Design review of a minibinder against a DUF4367 domain-containing protein

The target was a DUF4367 domain-containing protein from Alkalibacillus.

Target sequence: MLIAAGCTNSGDYSKAEEELQNIFGDDLSIMETEGYTLIDAHVRYDSQGDQVDEARLIYSDIPRVGDLAASEEEIESKEERDRLEYLYGPYEGEEKIRVAVSYFDEVTAPYLDPNESFEVISVGEHDAYVNQTTDRIQIYIPVDDWLYEVVSSEANVSEDELLTYMEMVVN

Starting binder sequence: MPLTRKELRAIKFPLKLISFNNPFEDITREQIYLVNINGKDYELVVYRDDDDLFLDVTVDGITHKYEIVIDDGSFRLERAQ

Here is the predicted structure of the unmutated complex.
């Protein structure tokens, strides 16, 4: 990823996008929209240390990234303690939207049940499973062997806005 | 035998759904959940000991113990002894 609208909002996350695409496939895109800036992209490894358990993209409502959220020593300590690898940032900013990507298969699929907790909406070529509380919106999007989870902690972010953002991130 | 990665994933996902509305860091009482995965029953007990959160998973009469580590509005499971 060499040219993106997000270049006006933040630093260069093209390498992080490439690394995540190598793990999760070419359908993953790191996108920034007006109002949300990427501040953190990382992967977490399982307890054996050699398989990615989950990836996260964290967005804040700042116009652009500033300083790193911690010293290099603190970041390295957290990576070792929590089995993380930061691919971008972590920069200062309050989390407003979080995207997580993890493995999806027949043991997780039954819990995405439209007859229970989820409203199902089409987003491009994918189904989005939406669960909304008074405080937050949670959206799950299965794409091949991967499950994308998007959470917004702000009640003012509409379902339509979040779904539009996800159409840009997944495809 | 310890739980497999697939079993842990199958247990963690319903817990994520439950915790979305009712965060585990806010519990004041032991929470008990029953989950059936591929025809096998798992009993999940979430509880607090002081400031630490734990999950006991019982299946086939064997209890597997985990620490619940809170992670920016979500959580992960780490084996406990």
């Amino acid at each position: 990823m060499l040219i993106a609208a997000g270049c006006t909002n933040s630093g260069d996350y093209s390498k992080a996008e490439e690394e995540l695409q190598n793990i999760f496939g070419d359908d993953l895109s790191i996108m920034e929209t007006e109002g949300y800036t990427l501040i953190d992209a990382h992967v977490r490894y399982d307890s054996q240390g050699d398989q990615v358990d989950e990836a996260r993209l964290i967005y804040s409502d700042i116009p652009r990234v500033g300083d790193l959220a911690a010293s290099e020593e603190e970041i390295e300590s957290k990576e070792e303690r929590d089995r993380l690898e930061y691919l971008y940032g972590p920069y200062e900013g309050e989390e407003k939207i979080r995207v997580a990507v993890s493995y999806f298969d027949e043991v997780t699929a039954p819990y995405l049940d439209p007859n229970e907790s989820f409203e199902v909406i089409s987003v491009g070529e994918h189904d989005a499973y939406v669960n909304q509380t008074t405080d937050r919106i949670q959206i799950y999007i299965p794409v091949d062997d991967w499950l994308y989870e998007v959470v917004s902690s702000e009640a003012n972010v509409s379902e339509d806005e979040l779904l539009t953002y996800m159409e840009m991130v997944v495809n | 035998m310890p739980l497999t990665r697939k079993e842990l994933r199958a247990i963690k996902f319903p817990l994520k759904l439950i915790s979305f509305n009712n965060p585990f860091e806010d519990i004041t009482r032991e929470q008990i959940y029953l989950v059936n995965i591929n025809g096998k029953d798992y009993e999940l007990v979430v509880y607090r000991d002081d400031d630490d959160l734990f999950l006991d998973v019982t299946v086939d009469g064997i209890t597997h113990k985990y620490e619940i580590v809170i992670d920016d509005g979500s959580f992960r499971l780490e084996r406990a002894q």

All structures and binding outcomes here were computed predictions, and none was measured experimentally.

1. D71->S replaced a strand 4 aspartate that formed salt bridges with target R44 and R56 and a backbone hydrogen bond with R56. For predicted binding, the mutation was very harmful, and the starting design remained the baseline. The variant could not be placed reliably on the target. In this background, the charge probably helped anchor the strand.

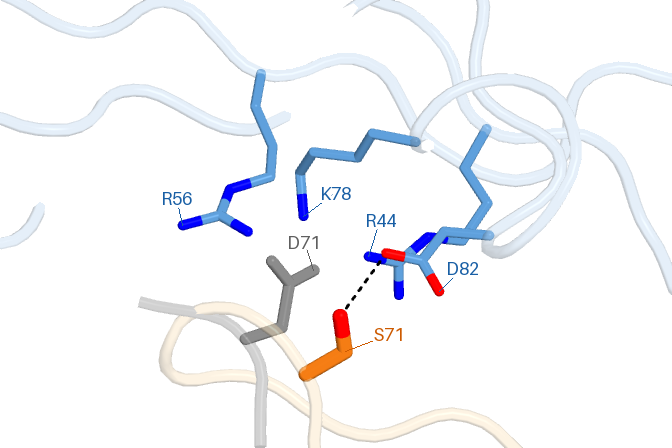
D71->S is shown with target R44, R56, K78 and D82, the old side chain in gray, the new in orange and target residues in blue. Throughout, dashed lines are the polar contacts of just the one model drawn; the text goes by what most predictions agree on, which may be fewer bonds.

2. F20->I came with S74->N. In helix 1, F20 packed against target T133, R136, I137 and Q138, while S74 in strand 5 grazed target R56 and R98. The bottom line was much poorer predicted binding, and both were dropped. No dependable pose emerged to show whether lost aromatic packing, the asparagine or their combination was responsible.

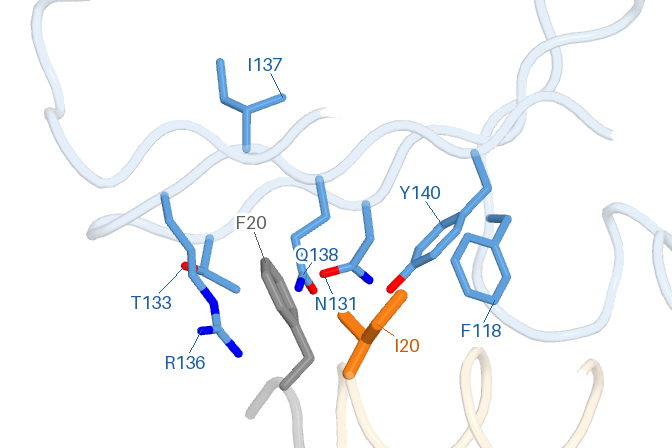
F20->I is shown with target F118, T133, R136, I137 and Q138.

3. P14->F replaced a helix 1 proline resting against target Y111. Predicted binding went up, and the variant became the baseline. F14 also met Y111, while binder R76 stopped packing against target R44. Phenylalanine plausibly offered the tyrosine a broader surface, and removing proline may have steadied the helix.

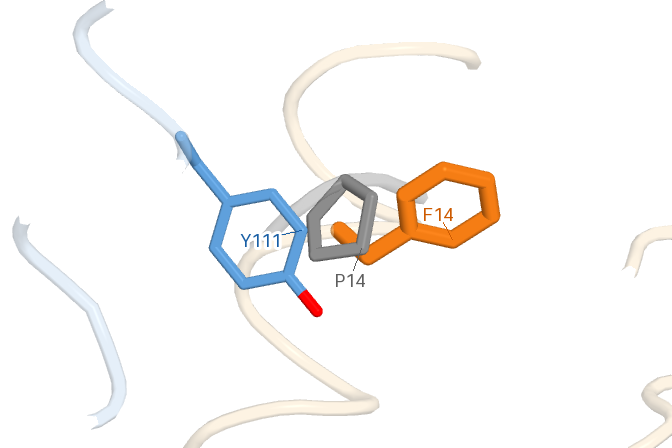
P14->F is shown with target Y111.

4. F20->L, D71->S and L77->F came together. F20 lay against target N131, T133, R136, I137 and Q138, D71 paired with target R44, and L77 in strand 5 had no lasting contact. For modelled binding, the set was beneficial and was kept. L20 packed against target F118 and Q138, S71 hydrogen-bonded to target R44 and D82, and F77 made a backbone hydrogen bond with target S47. Binder N36 gained one with target Y111, and binder R76 traded its salt bridge with target D82 for a bond to that residue's backbone. Serine 71, damaging alone earlier, apparently depended on its surroundings, and no single mutation could be credited.

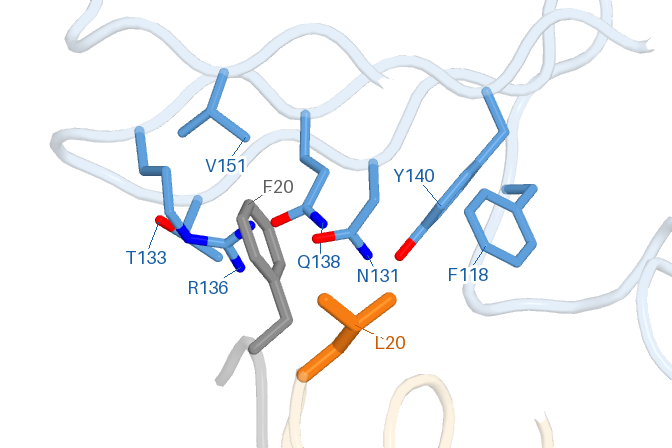
F20->L is shown with target F118, N131, R136, Q138 and Y140.

5. R5->H, D72->Q and R76->D changed three charged residues. R5 in helix 1 paired with target D46 and D50 and hydrogen-bonded to Q48 and Q51. Loop residue D72 paired with target R44 and K78, and R76 in strand 5 touched target R81, D82 and R83. The result was poorer predicted binding, so the baseline stood. H5 merely packed against D46, Q72 kept only a backbone bond with target R56, and binder S71 lost its hydrogen bonds. These losses probably outweighed gains such as a salt bridge from D76 to target R44.

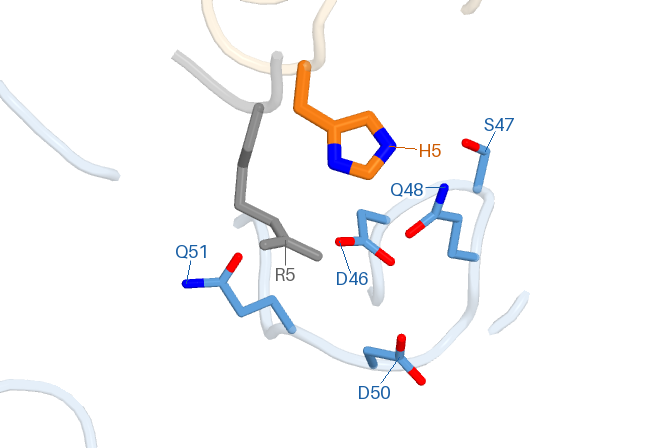
R5->H is shown with target D46, Q48, D50 and Q51.

6. N21->Q lengthened a helix 1 residue that brushed target S117 and N131. Predicted binding was about level with the baseline, which was retained. Q21 only skimmed target N115 and S117, suggesting that either amide was peripheral.

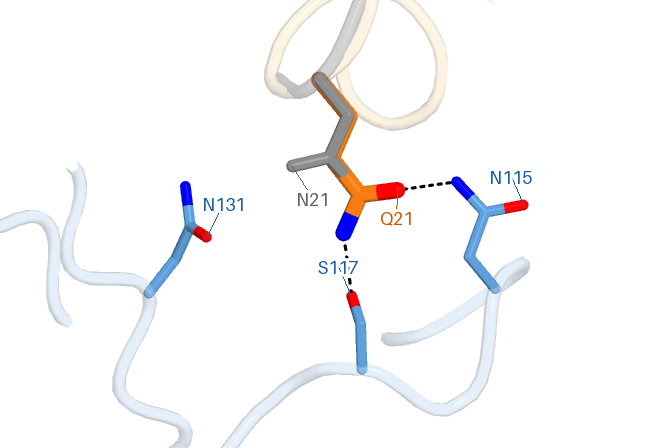
N21->Q is shown with target N115, S117 and N131.

7. F13->R, F14->E and L20->M all fell in helix 1. F13 sat among target T108, Y111, L112, Y140 and L147, F14 met target Y111, and L20 met target F118 and Q138. For computed binding, the combination was very harmful and was discarded. Its position on the target was uncertain. Two charges probably suited this largely nonpolar surface poorly, though neither was isolated.

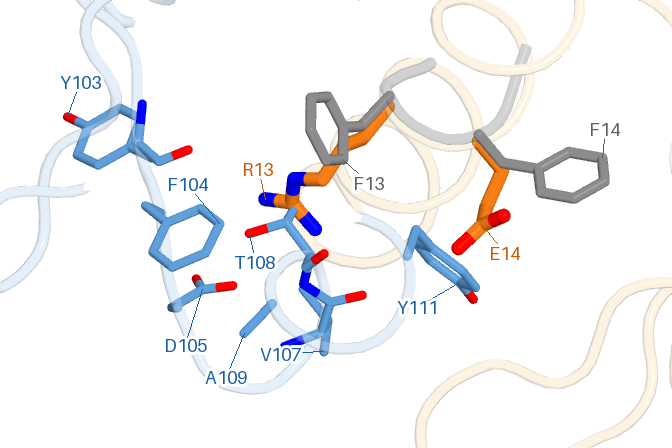
F13->R and F14->E are overlaid on the baseline pose with target Y103, V107, T108 and Y111.

8. L3->A shortened a loop residue that grazed target Q48, and F13->G removed the ring lodged by target Y111, L112 and L147. The bottom line on the pair was far poorer predicted binding, and neither was kept. No reliable complex was obtained. Glycine may have emptied the hydrophobic contact and loosened the helix, although L3->A could have contributed.

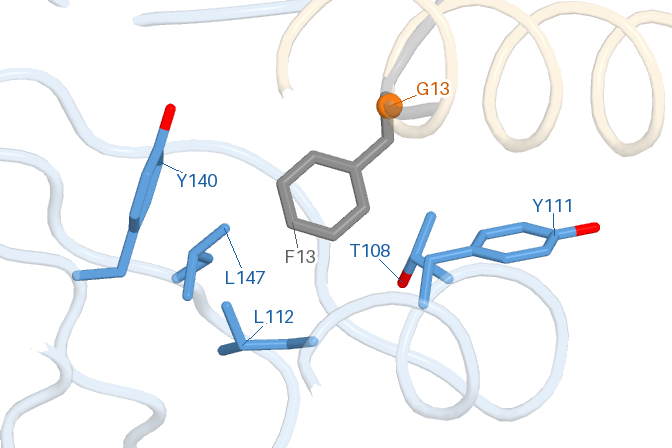
F13->G is overlaid on the baseline pose with target T108, Y111, L112, Y140 and L147.

9. R5->P, F13->K and D72->E altered the arginine paired with target D46 and D50, the ring beside target Y111 and L147, and the acid paired with target R44 and K78. Predicted binding fell far below the baseline, which stood. The variant had no trustworthy pose. Proline within a helix and lysine facing nonpolar residues were both plausible causes.

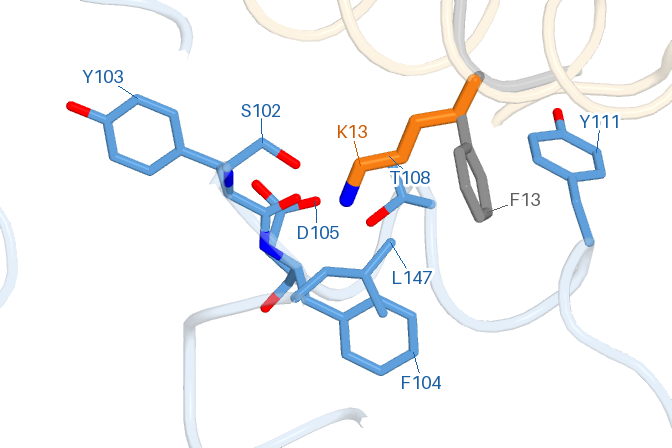
F13->K is overlaid on the baseline pose with target Y103, T108, Y111 and L147.

10. R5->F came with S71->T and F77->L. R5 formed salt bridges with target D46 and D50, S71 hydrogen-bonded to target R44 and D82, and F77 had a backbone bond with target S47. For predicted binding, these mutations were harmful and were dropped. F5 lay against target D46 and Q51 without polar bonds, T71 and L77 scarcely reached their partners, and binder D72 lost its salt bridge with R44. Fewer polar interactions across these sites likely explained the decline.

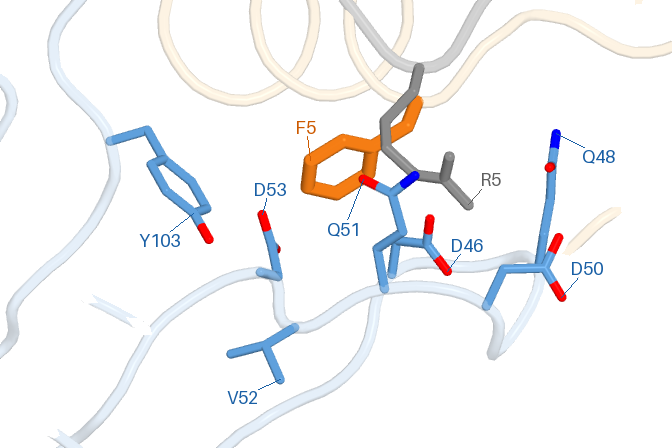
R5->F is shown with target D46, Q48, D50 and Q51.

11. A10->G trimmed a helix 1 residue packed against target V107, and G73->D added an acid to a loop that brushed target R56. The net result was improved predicted binding and a new baseline. D73 formed salt bridges with target R98 and R136 and a backbone hydrogen bond with R56. G10 hardly met V107, but binder R9 now packed against target V107 and T108, and binder K6 against target E106. Pairing the acid with the arginines seemed the likelier cause, though closer helix packing may have helped.

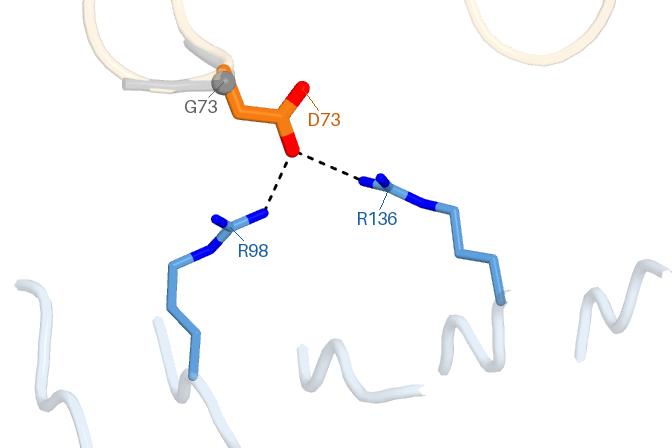
G73->D is shown with target R98 and R136.

12. L20->I changed the branching of a helix 1 residue touching target F118. Modelled binding was roughly flat against the baseline, and leucine stayed. I20 met target F118 and Q138, so either aliphatic side chain apparently served. Isoleucine's earlier poor showing may therefore have reflected S74->N or the different background.

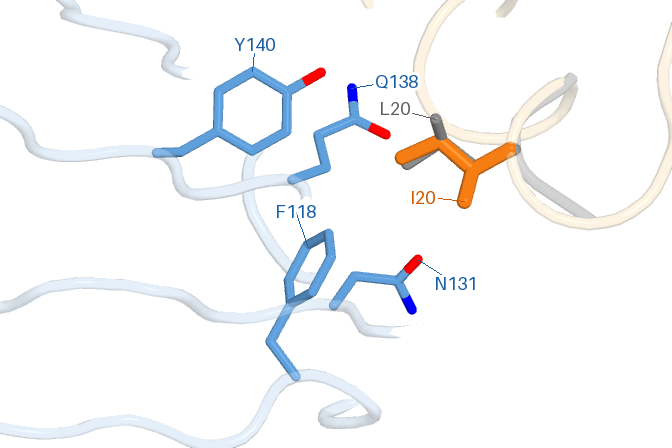
L20->I is shown with target F118, N131, Q138 and Y140.

13. R5->F was combined with F13->T. R5 bonded with target D46, Q48, D50 and Q51, while F13 packed against target T108, Y111, L112 and L147. For predicted binding, the pair was harmful and was not kept. F5 touched target D46, Q51 and Y103 without salt bridges, T13 no longer reached L112 or L147, and binder N36 lost its bond with Y111. Lost charge pairing and reduced packing could both have mattered.

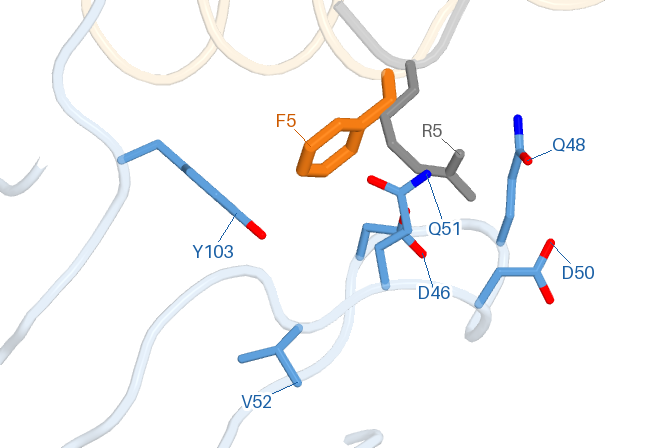
R5->F is shown with target D46, D50, Q51 and Y103.

14. R9->Y replaced a helix 1 arginine that paired with target D105 and lay along Y103, V107 and T108. The bottom line was essentially unaffected predicted binding, and arginine stayed. Y9 packed against target D53, Y103 and T108 and hydrogen-bonded to the Y103 backbone. Binder K6 picked up a salt bridge with D105, and binder N21 bonded with target S117, so gains perhaps balanced losses.

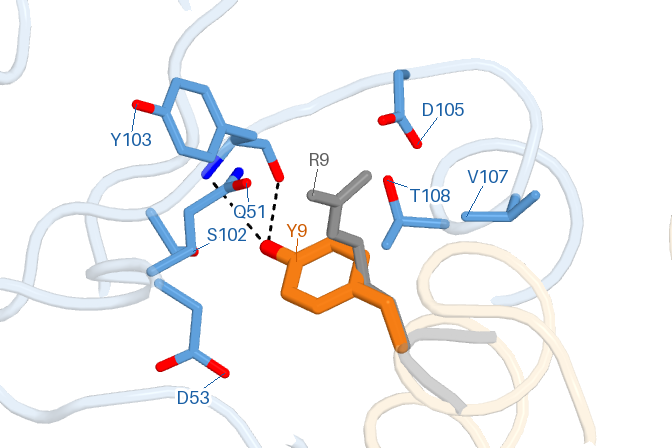
R9->Y is shown with target D53, Y103, D105, V107 and T108.

15. L3->M changed the loop residue that lightly touched target Q48. Predicted binding stayed near the baseline, and the mutation was not carried forward. M3 made a backbone hydrogen bond with Q48, which presumably added little so close to the binder's terminus.

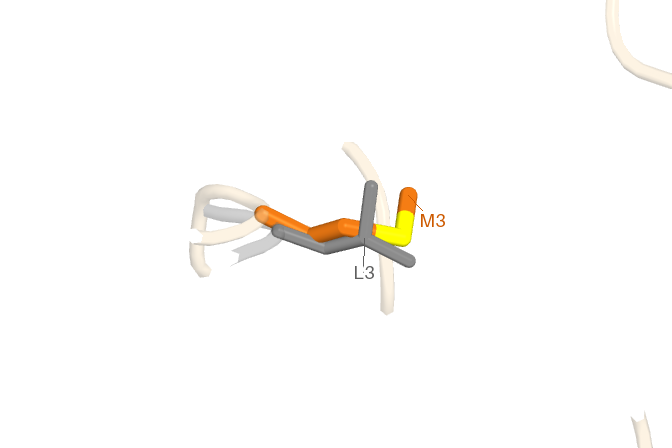
L3->M is shown with no target residue near enough to draw.

The best design was variant 11, carrying A10->G, P14->F, F20->L, D71->S, G73->D and L77->F. Its interface was confidently modelled, and its predicted binding was far better than that of the start.

Final binder sequence: MPLTRKELRGIKFFLKLISLNNPFEDITREQIYLVNINGKDYELVVYRDDDDLFLDVTVDGITHKYEIVISDDSFRFERAQ

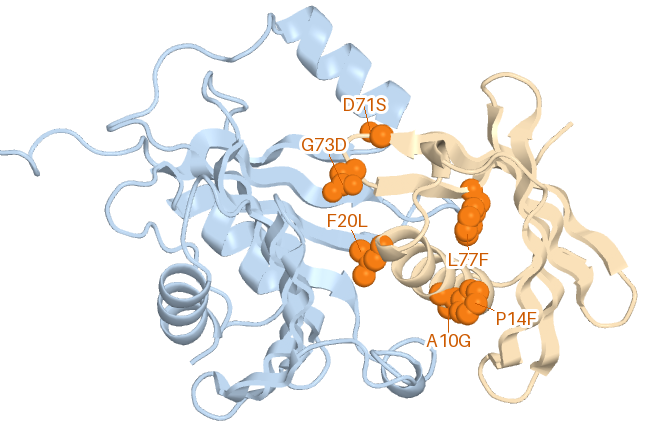
The final complex is shown with the target in pale blue, the binder in pale orange and side chains that differ from the start as orange spheres.

The predictions favored a binder helix with a hydrophobic face: F13 against target Y111, L112 and L147, L17 against target Y140, leucine or isoleucine at 20 against target F118, and phenylalanine over proline at 14. Basic residues on that helix met target acids, with binder R5 at D46 and D50, K6 at E106, K12 at D53 and K16 at E149. The target's basic patch suited an acidic loop, with binder D72 at R44 and K78 and binder D73 at R98 and R136. Binder positions 3, 9 and 21 each tolerated a substitution.

The predictions argued against small or charged residues at binder position 13 and against losing arginine at 5, although those mutations always came with others. Serine at 71 was favored only alongside other changes, so removing a charge facing the target's arginines appeared risky without compensating contacts.